# Substitutions in a nanobody against a DUF2694 domain-containing protein

The target was a DUF2694 domain-containing protein from Mycobacteriaceae, possibly just one domain of it: MKCYEAASVHEGLVVSVGIEGACLGVRLSPAAMGLRDEELASRIVQLNTLAYLRRQLAVGQETPGDAGGLGFIPSAAQVAAYARTLER

The starting nanobody, numbered sequentially along its chain: QVQLVESGGGLVQAGDSLRLSCAASGRTEDDGKSGWFRQALGKEREFVAVIFWSLGLTYYTDSVKGRFTISRDNAKNTVYLQMNSLKPEDTAVYYCARLDRYYDDSTGREKSEVYWGQGTQVTVSS

Predicted starting complex, target first:
């Protein structure tokens, strides 16, 4: 069972996704409770997107040449670029 | 100035359900969030669930998703955790947490404070 995660170390927030509903979840540190609601909700969406992109990249690497697969398969550069926008 | 009191814990068997309550006393605000954390013996306190009050959004850790439901009764200023299909690995002290957000007139800024309950023991025997 493979889990794909994205984390904000400074905010104590981890979002996970998996295949077929496995590993779907959010983890917050106690400190993350102190964040503003809109900020925390926005960060959860952003990290969910990154975790999803990481999953899609891994899926594409395991099934190269599958033109009828999951539709969108990002490049490693696209995933890295998105990850860099979240580091600040 | 806000006190949180958890209740509803106890000893149950695997497969049973429990409902935890977290009643708040003192100042009440309409904006904020509430959550549940748990700490098993010898482990760090871990996140279980959160509810955002005004949006009603909920999030769960993956191990409880589909089995636990967090909810809030605004009129009673009480947050619940409905725990179904309990497993021995759910055994822990459960803590509620509450973030209150309010406007501080003296500074002209938003302030927030996080409050914690004392915890309620949940023990699930196999």
């Amino acid at each position: 069972m493979k889990c794909y995660e994205a984390a904000s170390v400074h905010e104590g927030l981890v979002v996970s996704v998996g295949i077929e509903g496995a590993c779907l979840g959010v983890r917050l540190s106690p400190a993350a409770m102190g964040l503003r609601d809109e900020e925390l909700a926005s960060r959860i969406v952003q990290l969910n997107t990154l975790a999803y992109l990481r999953r899609q990249l891994a899926v594409g690497q395991e099934t190269p040449g599958d033109a009828g697969g999951l539709g969108f398969i990002p490049s490693a550069a696209q995933v890295a670029a998105y990850a860099r926008t979240l580091e600040r | 100035q806000v006190q949180l009191v958890e209740s509803g814990g106890g000893l149950v068997q695997a497969g049973d359900s429990l409902r935890l309550s977290c009643a708040a006393s003192g100042r009440t605000e309409d904006d904020g969030k509430s959550g549940w954390f748990r700490q098993a013996l010898g482990k760090e306190r871990e996140f279980v669930a959160v509810i955002f009050w005004s949006l009603g959004l909920t999030y769960y850790t993956d191990s409880v998703k589909g089995r636990f439901t967090i909810s809030r009764d605004n009129a009673k200023n009480t947050v619940y955790l409905q725990m179904n299909s309990l497993k021995p690995e759910d055994t822990a002290v459960y803590y509620c947490a509450r973030l209150d957000r309010y406007y501080d007139d003296s500074t002209g800024r938003e302030k927030s404070e996080v409050y914690w309950g004392q915890g309620t023991q949940v023990t699930v025997s196999s």

All structures and outcomes here were computed, and none was measured experimentally.

1. The first candidate was R101I+V114I, in CDR3. Binder R101 lay against the like-charged target R36, and V114 against target M33. The pair rendered the modelled binder far less sticky than the starting design. No reliable binding pose emerged, and neither substitution could be blamed separately.

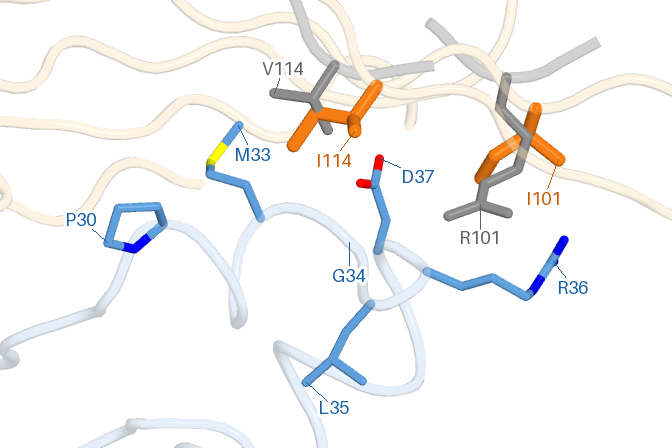
R101I+V114I near target M33 and R36, with old side chains gray, new ones orange and target residues blue. Throughout, dashed lines are the polar contacts of just the one model drawn; some don't hold up in repeat predictions, and the text doesn't count them.

2. K33I+G35F altered CDR1. Binder K33 hydrogen-bonded to the target backbone at M33 and L35, touched L40 and formed a salt bridge with D37; binder G35 grazed target M33. The pair badly hurt predicted binding, leaving no dependable pose. Isoleucine cannot make lysine's polar contacts, though the bulky phenylalanine may also have interfered.

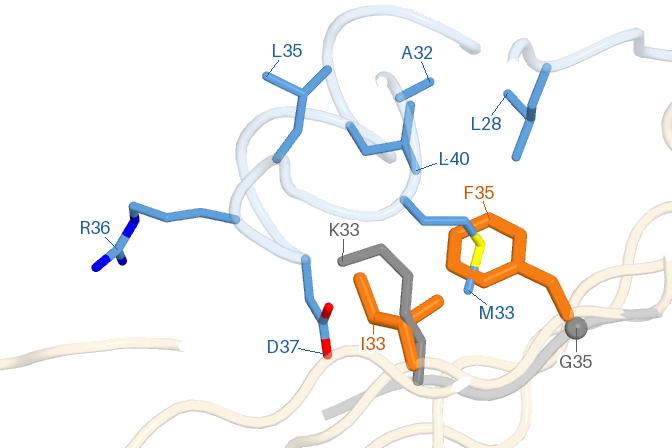
K33I+G35F with target M33, L35, D37 and L40.

3. G32P+V114I replaced a CDR1 glycine that brushed target D37 and the CDR3 valine on target M33. With both in place, the binder was predicted to bind better, and it became the running best. P32 still only brushed D37, while I114 reached target P30 as well as M33. Binder S54 and R101 gained hydrogen bonds to the target. Isoleucine's extra carbon may have improved packing, but its contribution was not isolated.

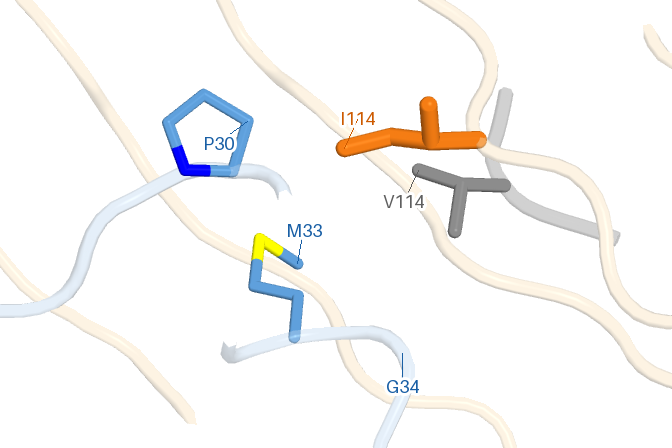
V114I with target P30, M33 and G34.

4. K33P+R101T replaced the lysine paired with target D37 and the arginine that now hydrogen-bonded to the target backbone at G34 and L35. The computed binding call was a large loss, with no trustworthy pose. Removing either positive side chain could explain it, as could proline's constraint on CDR1.

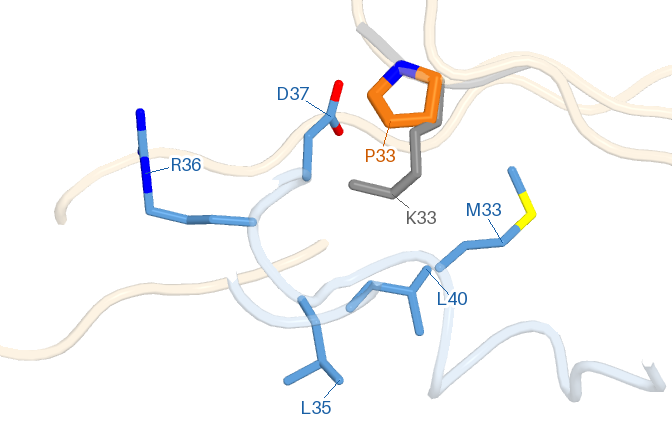
K33P with target M33, L35, D37 and L40.

5. R101T+I114V removed the same arginine and shortened the isoleucine resting on target P30 and M33. In the model, this made the binder much less sticky, and its placement became uncertain. Since valine had supported a pose in the starting design, losing R101 seemed the likelier cause.

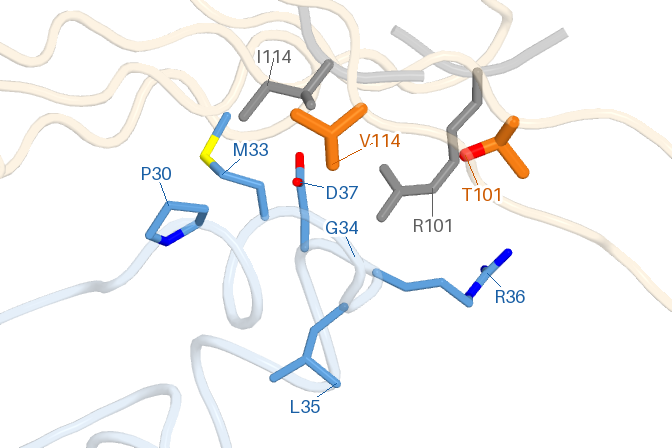
R101T+I114V with target P30, M33, G34 and R36.

6. Y59G+L99V trimmed a CDR2 tyrosine lying on target V26 and I44, and a CDR3 leucine on target M33 and G34. When binding was computed, the pair hurt it severely and gave no convincing complex. Shrinking both side chains probably removed too much packing surface.

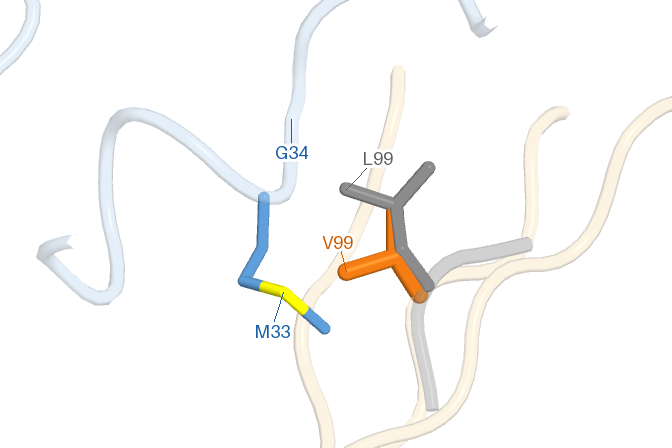
L99V with target M33 and G34.

7. D30W+P32R changed CDR1, where D30 had no steady target contact and P32 skimmed target D37. This candidate was expected to bind about as well as the running best and was not kept. W30 found no lasting partner and R32 merely skimmed D37, suggesting that both positions were peripheral.

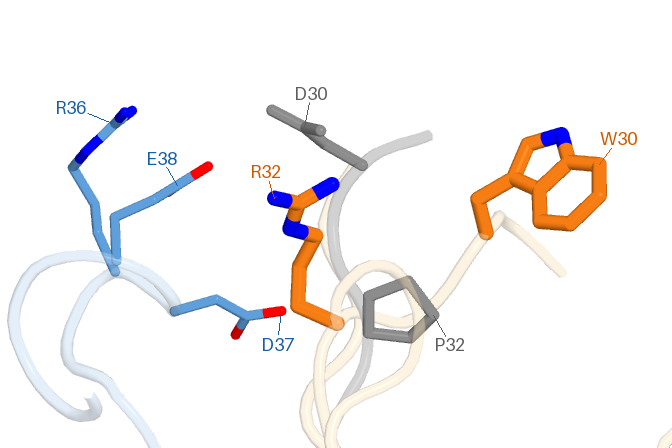
D30W+P32R with target R36, D37 and E38.

8. Y59H alone put a smaller, more polar ring in place of the tyrosine on target V26 and I44. The prediction was a large loss of binding. No reliable pose remained to explain it, although histidine may have covered that hydrophobic patch less well in this background.

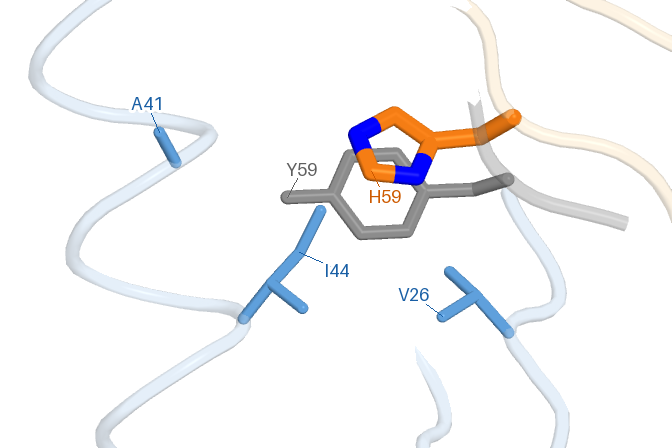
Y59H with target V26, A41 and I44.

9. D30G removed the CDR1 aspartate that lacked a steady partner. It left the modelled binder no more or less sticky, and was set aside. Glycine made no lasting contact either, consistent with a position outside the interface.

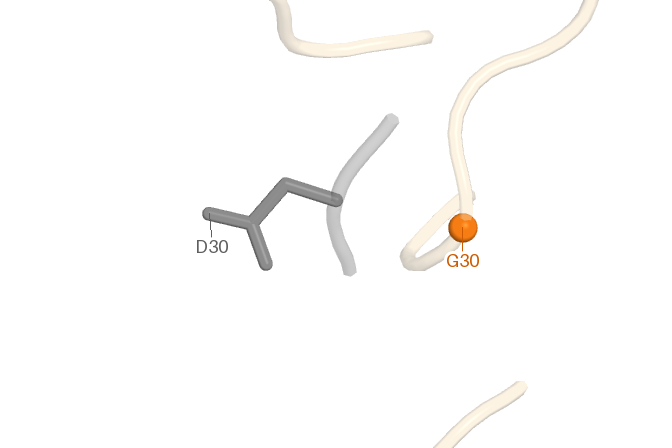
D30G, with no target residue close enough to draw.

10. L99H exchanged the CDR3 leucine on target M33 and G34 for a polar ring. It helped predicted binding and gave the new running best. H99 touched the same residues, while binder S54 lost its hydrogen bond to target D37, so the contacts did not explain the gain. A compact polar ring may suit the target backbone there.

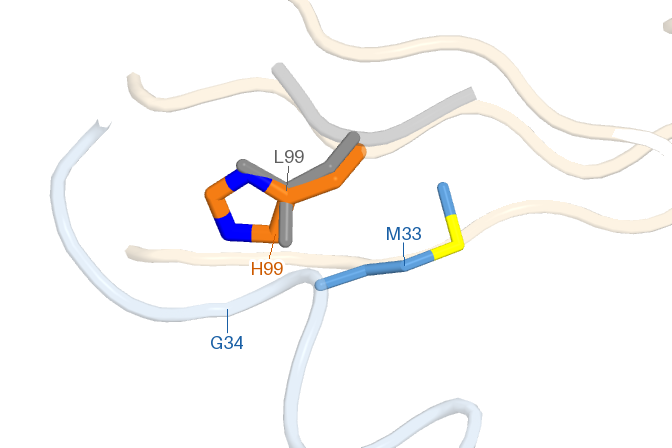
L99H with target M33 and G34.

11. L55W+H99N replaced a CDR2 leucine against target D37 and the histidine on target M33 and G34. With these in place, predicted binding was about the same, and neither was retained. W55 extended to target E38 and A41, whereas N99 packed against M33 alone. Gains and losses may have cancelled.

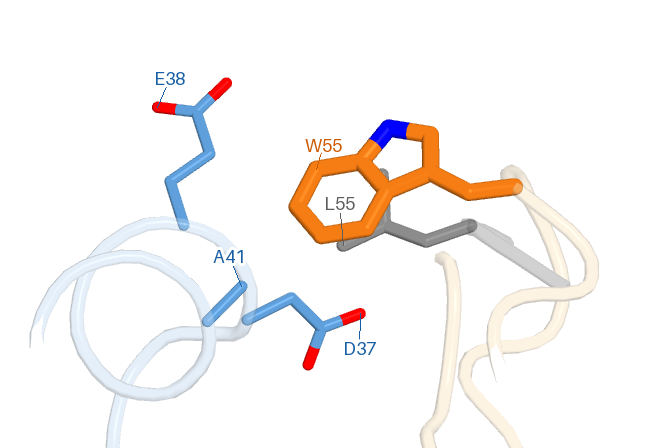
L55W with target D37, E38 and A41.

12. H99R put a long, positive side chain where histidine met target M33 and G34. The computed call was a loss. R99 added a salt bridge to target D37 and hydrogen bonds to the target backbone, but binder T61 and R101 lost their bonds to target V26 and G34, respectively. Accommodating arginine may have cost more than its new contacts returned.

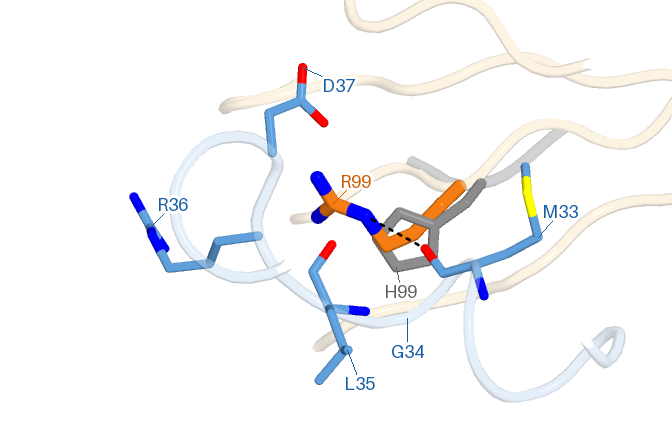
H99R with target M33, G34, L35 and D37.

13. D31E lengthened a CDR1 acid lying near the similarly negative target D37. The binder came out about equally sticky in the model, so D31 stayed. E31 packed against D37 but kept the like charge, which may have offset any benefit.

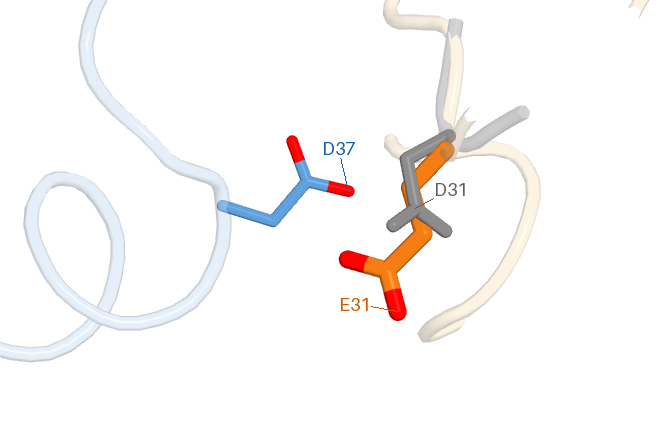
D31E with target D37.

14. Y59L+H99Q replaced the rings lying on target V26 and I44 and on target M33 and G34. Together they greatly hurt computed binding. Both new side chains made only glancing contact, and binder Y60 and T61 lost their backbone hydrogen bonds with target V26. Looser packing plausibly unsettled that backbone pairing.

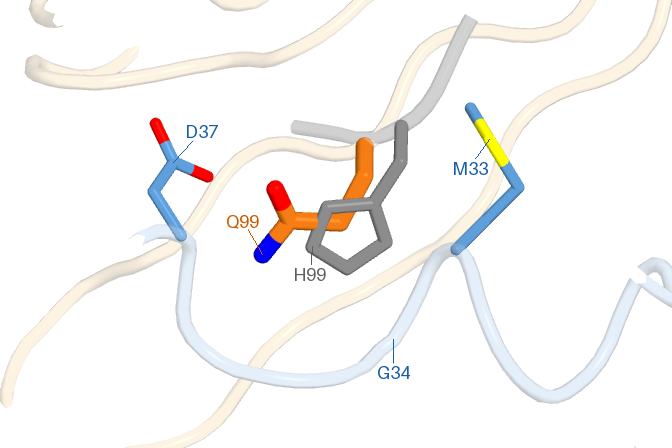
H99Q with target M33, G34 and D37.

15. H99W enlarged the ring resting on target M33 and G34. With tryptophan there, the binder was predicted to bind worse. W99 kept both contacts and binder S54 regained its bond to target D37, so the contacts offered no clear reason. Like arginine, tryptophan may have been too large.

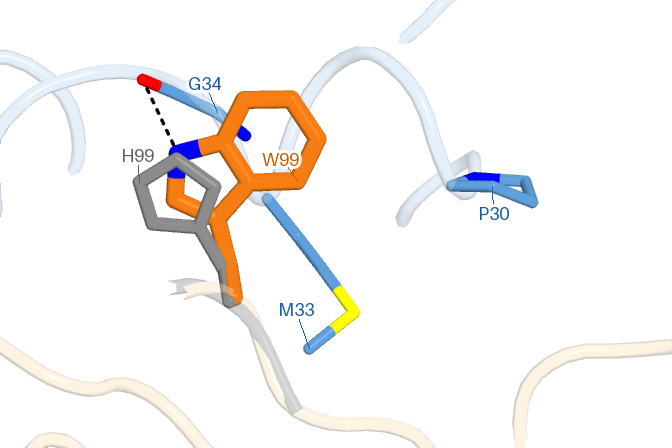
H99W with target P30, M33 and G34.

16. D31L removed the CDR1 negative charge near target D37. The predicted call was essentially no change, and the running best stood. L31 hardly reached D37, and several CDR3 contacts shifted. The repulsion had probably cost little.

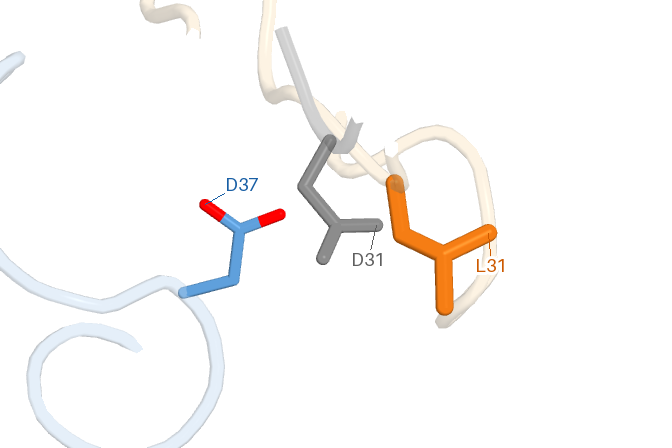
D31L with target D37.

17. P32G+Y59H restored glycine where proline grazed target D37 and replaced the tyrosine on target V26 and I44. The pair rendered the modelled binder stickier and became the running best. Both new residues kept their predecessors' contacts, while binder I114 traded target P30 for G34. Y59H had fared very poorly in candidate 8, so its effect apparently depended on binder G32, H99 or both.

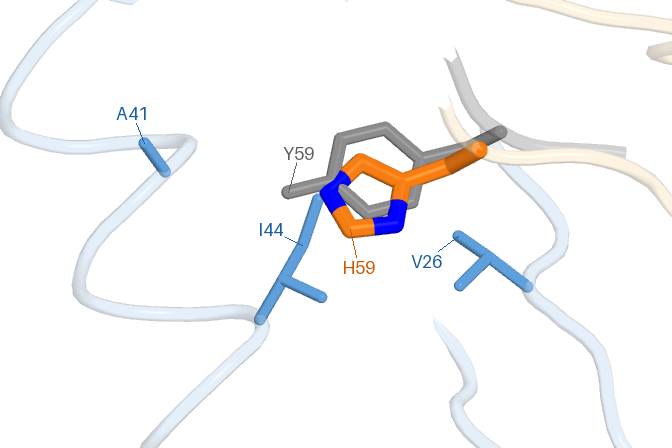
Y59H with target V26, A41 and I44.

18. K33R+S34T made conservative changes in CDR1, where K33 bonded to target D37 and the nearby backbone, and S34 brushed target M33. The pair sharply hurt predicted binding, gave no dependable pose and was dropped. Arginine's broader tip may not have fitted the lysine's site, though threonine's branching could also have mattered.

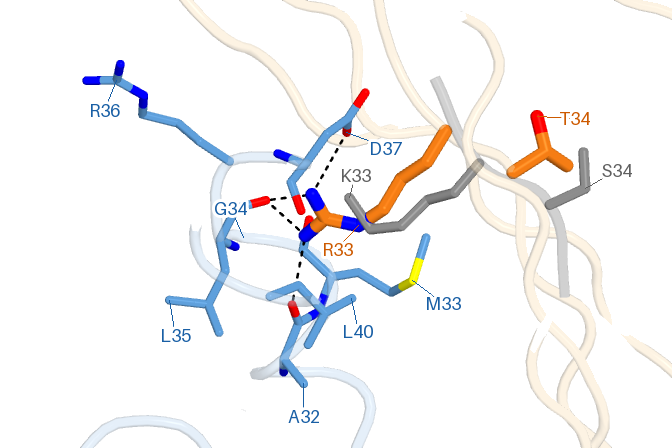
K33R+S34T with target M33, L35, D37 and L40.

The best design was candidate 17, which differed from the start by Y59H+L99H+V114I. It had a confidently modelled interface and was predicted to bind far better than the starting nanobody.

Its sequence: QVQLVESGGGLVQAGDSLRLSCAASGRTEDDGKSGWFRQALGKEREFVAVIFWSLGLTHYTDSVKGRFTISRDNAKNTVYLQMNSLKPEDTAVYYCARHDRYYDDSTGREKSEIYWGQGTQVTVSS

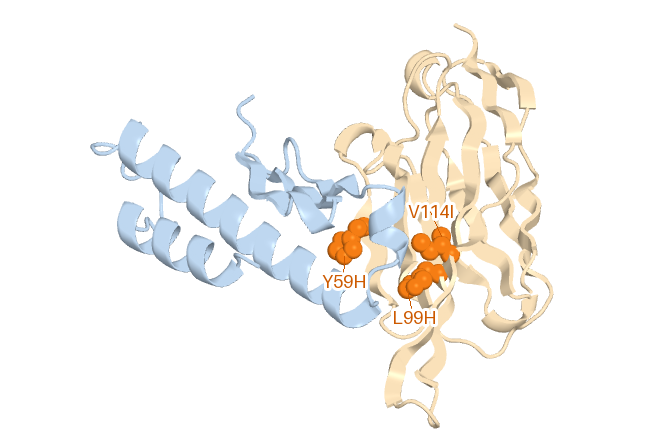
The final complex, with the target pale blue, the binder pale orange and side chains differing from the start as orange spheres.

The predictions favored a binder that surrounded target M33 and met the neighboring charges. Binder K33 bonded to the target backbone and D37, and in the final model binder R101 paired with target D37 and E38, and binder E110 with target R36. Every candidate replacing K33 or R101 fared far worse, although each carried a second substitution. Against target M33 and G34, the preferred combination was a compact polar ring at binder position 99 and a branched hydrophobic side chain at 114.

Along the target strand from V26 to L28, the favored design kept binder F47's packing, Y60's backbone hydrogen bond and a ring at 59, with the choice of tyrosine or histidine depending on the background. Binder F37, F52 and W116 supplied further aromatic contacts but were never varied. The predictions argued against arginine or tryptophan at 99 and, less directly, against removing the ring at 59, while substitutions at binder positions 30 and 31 made little difference.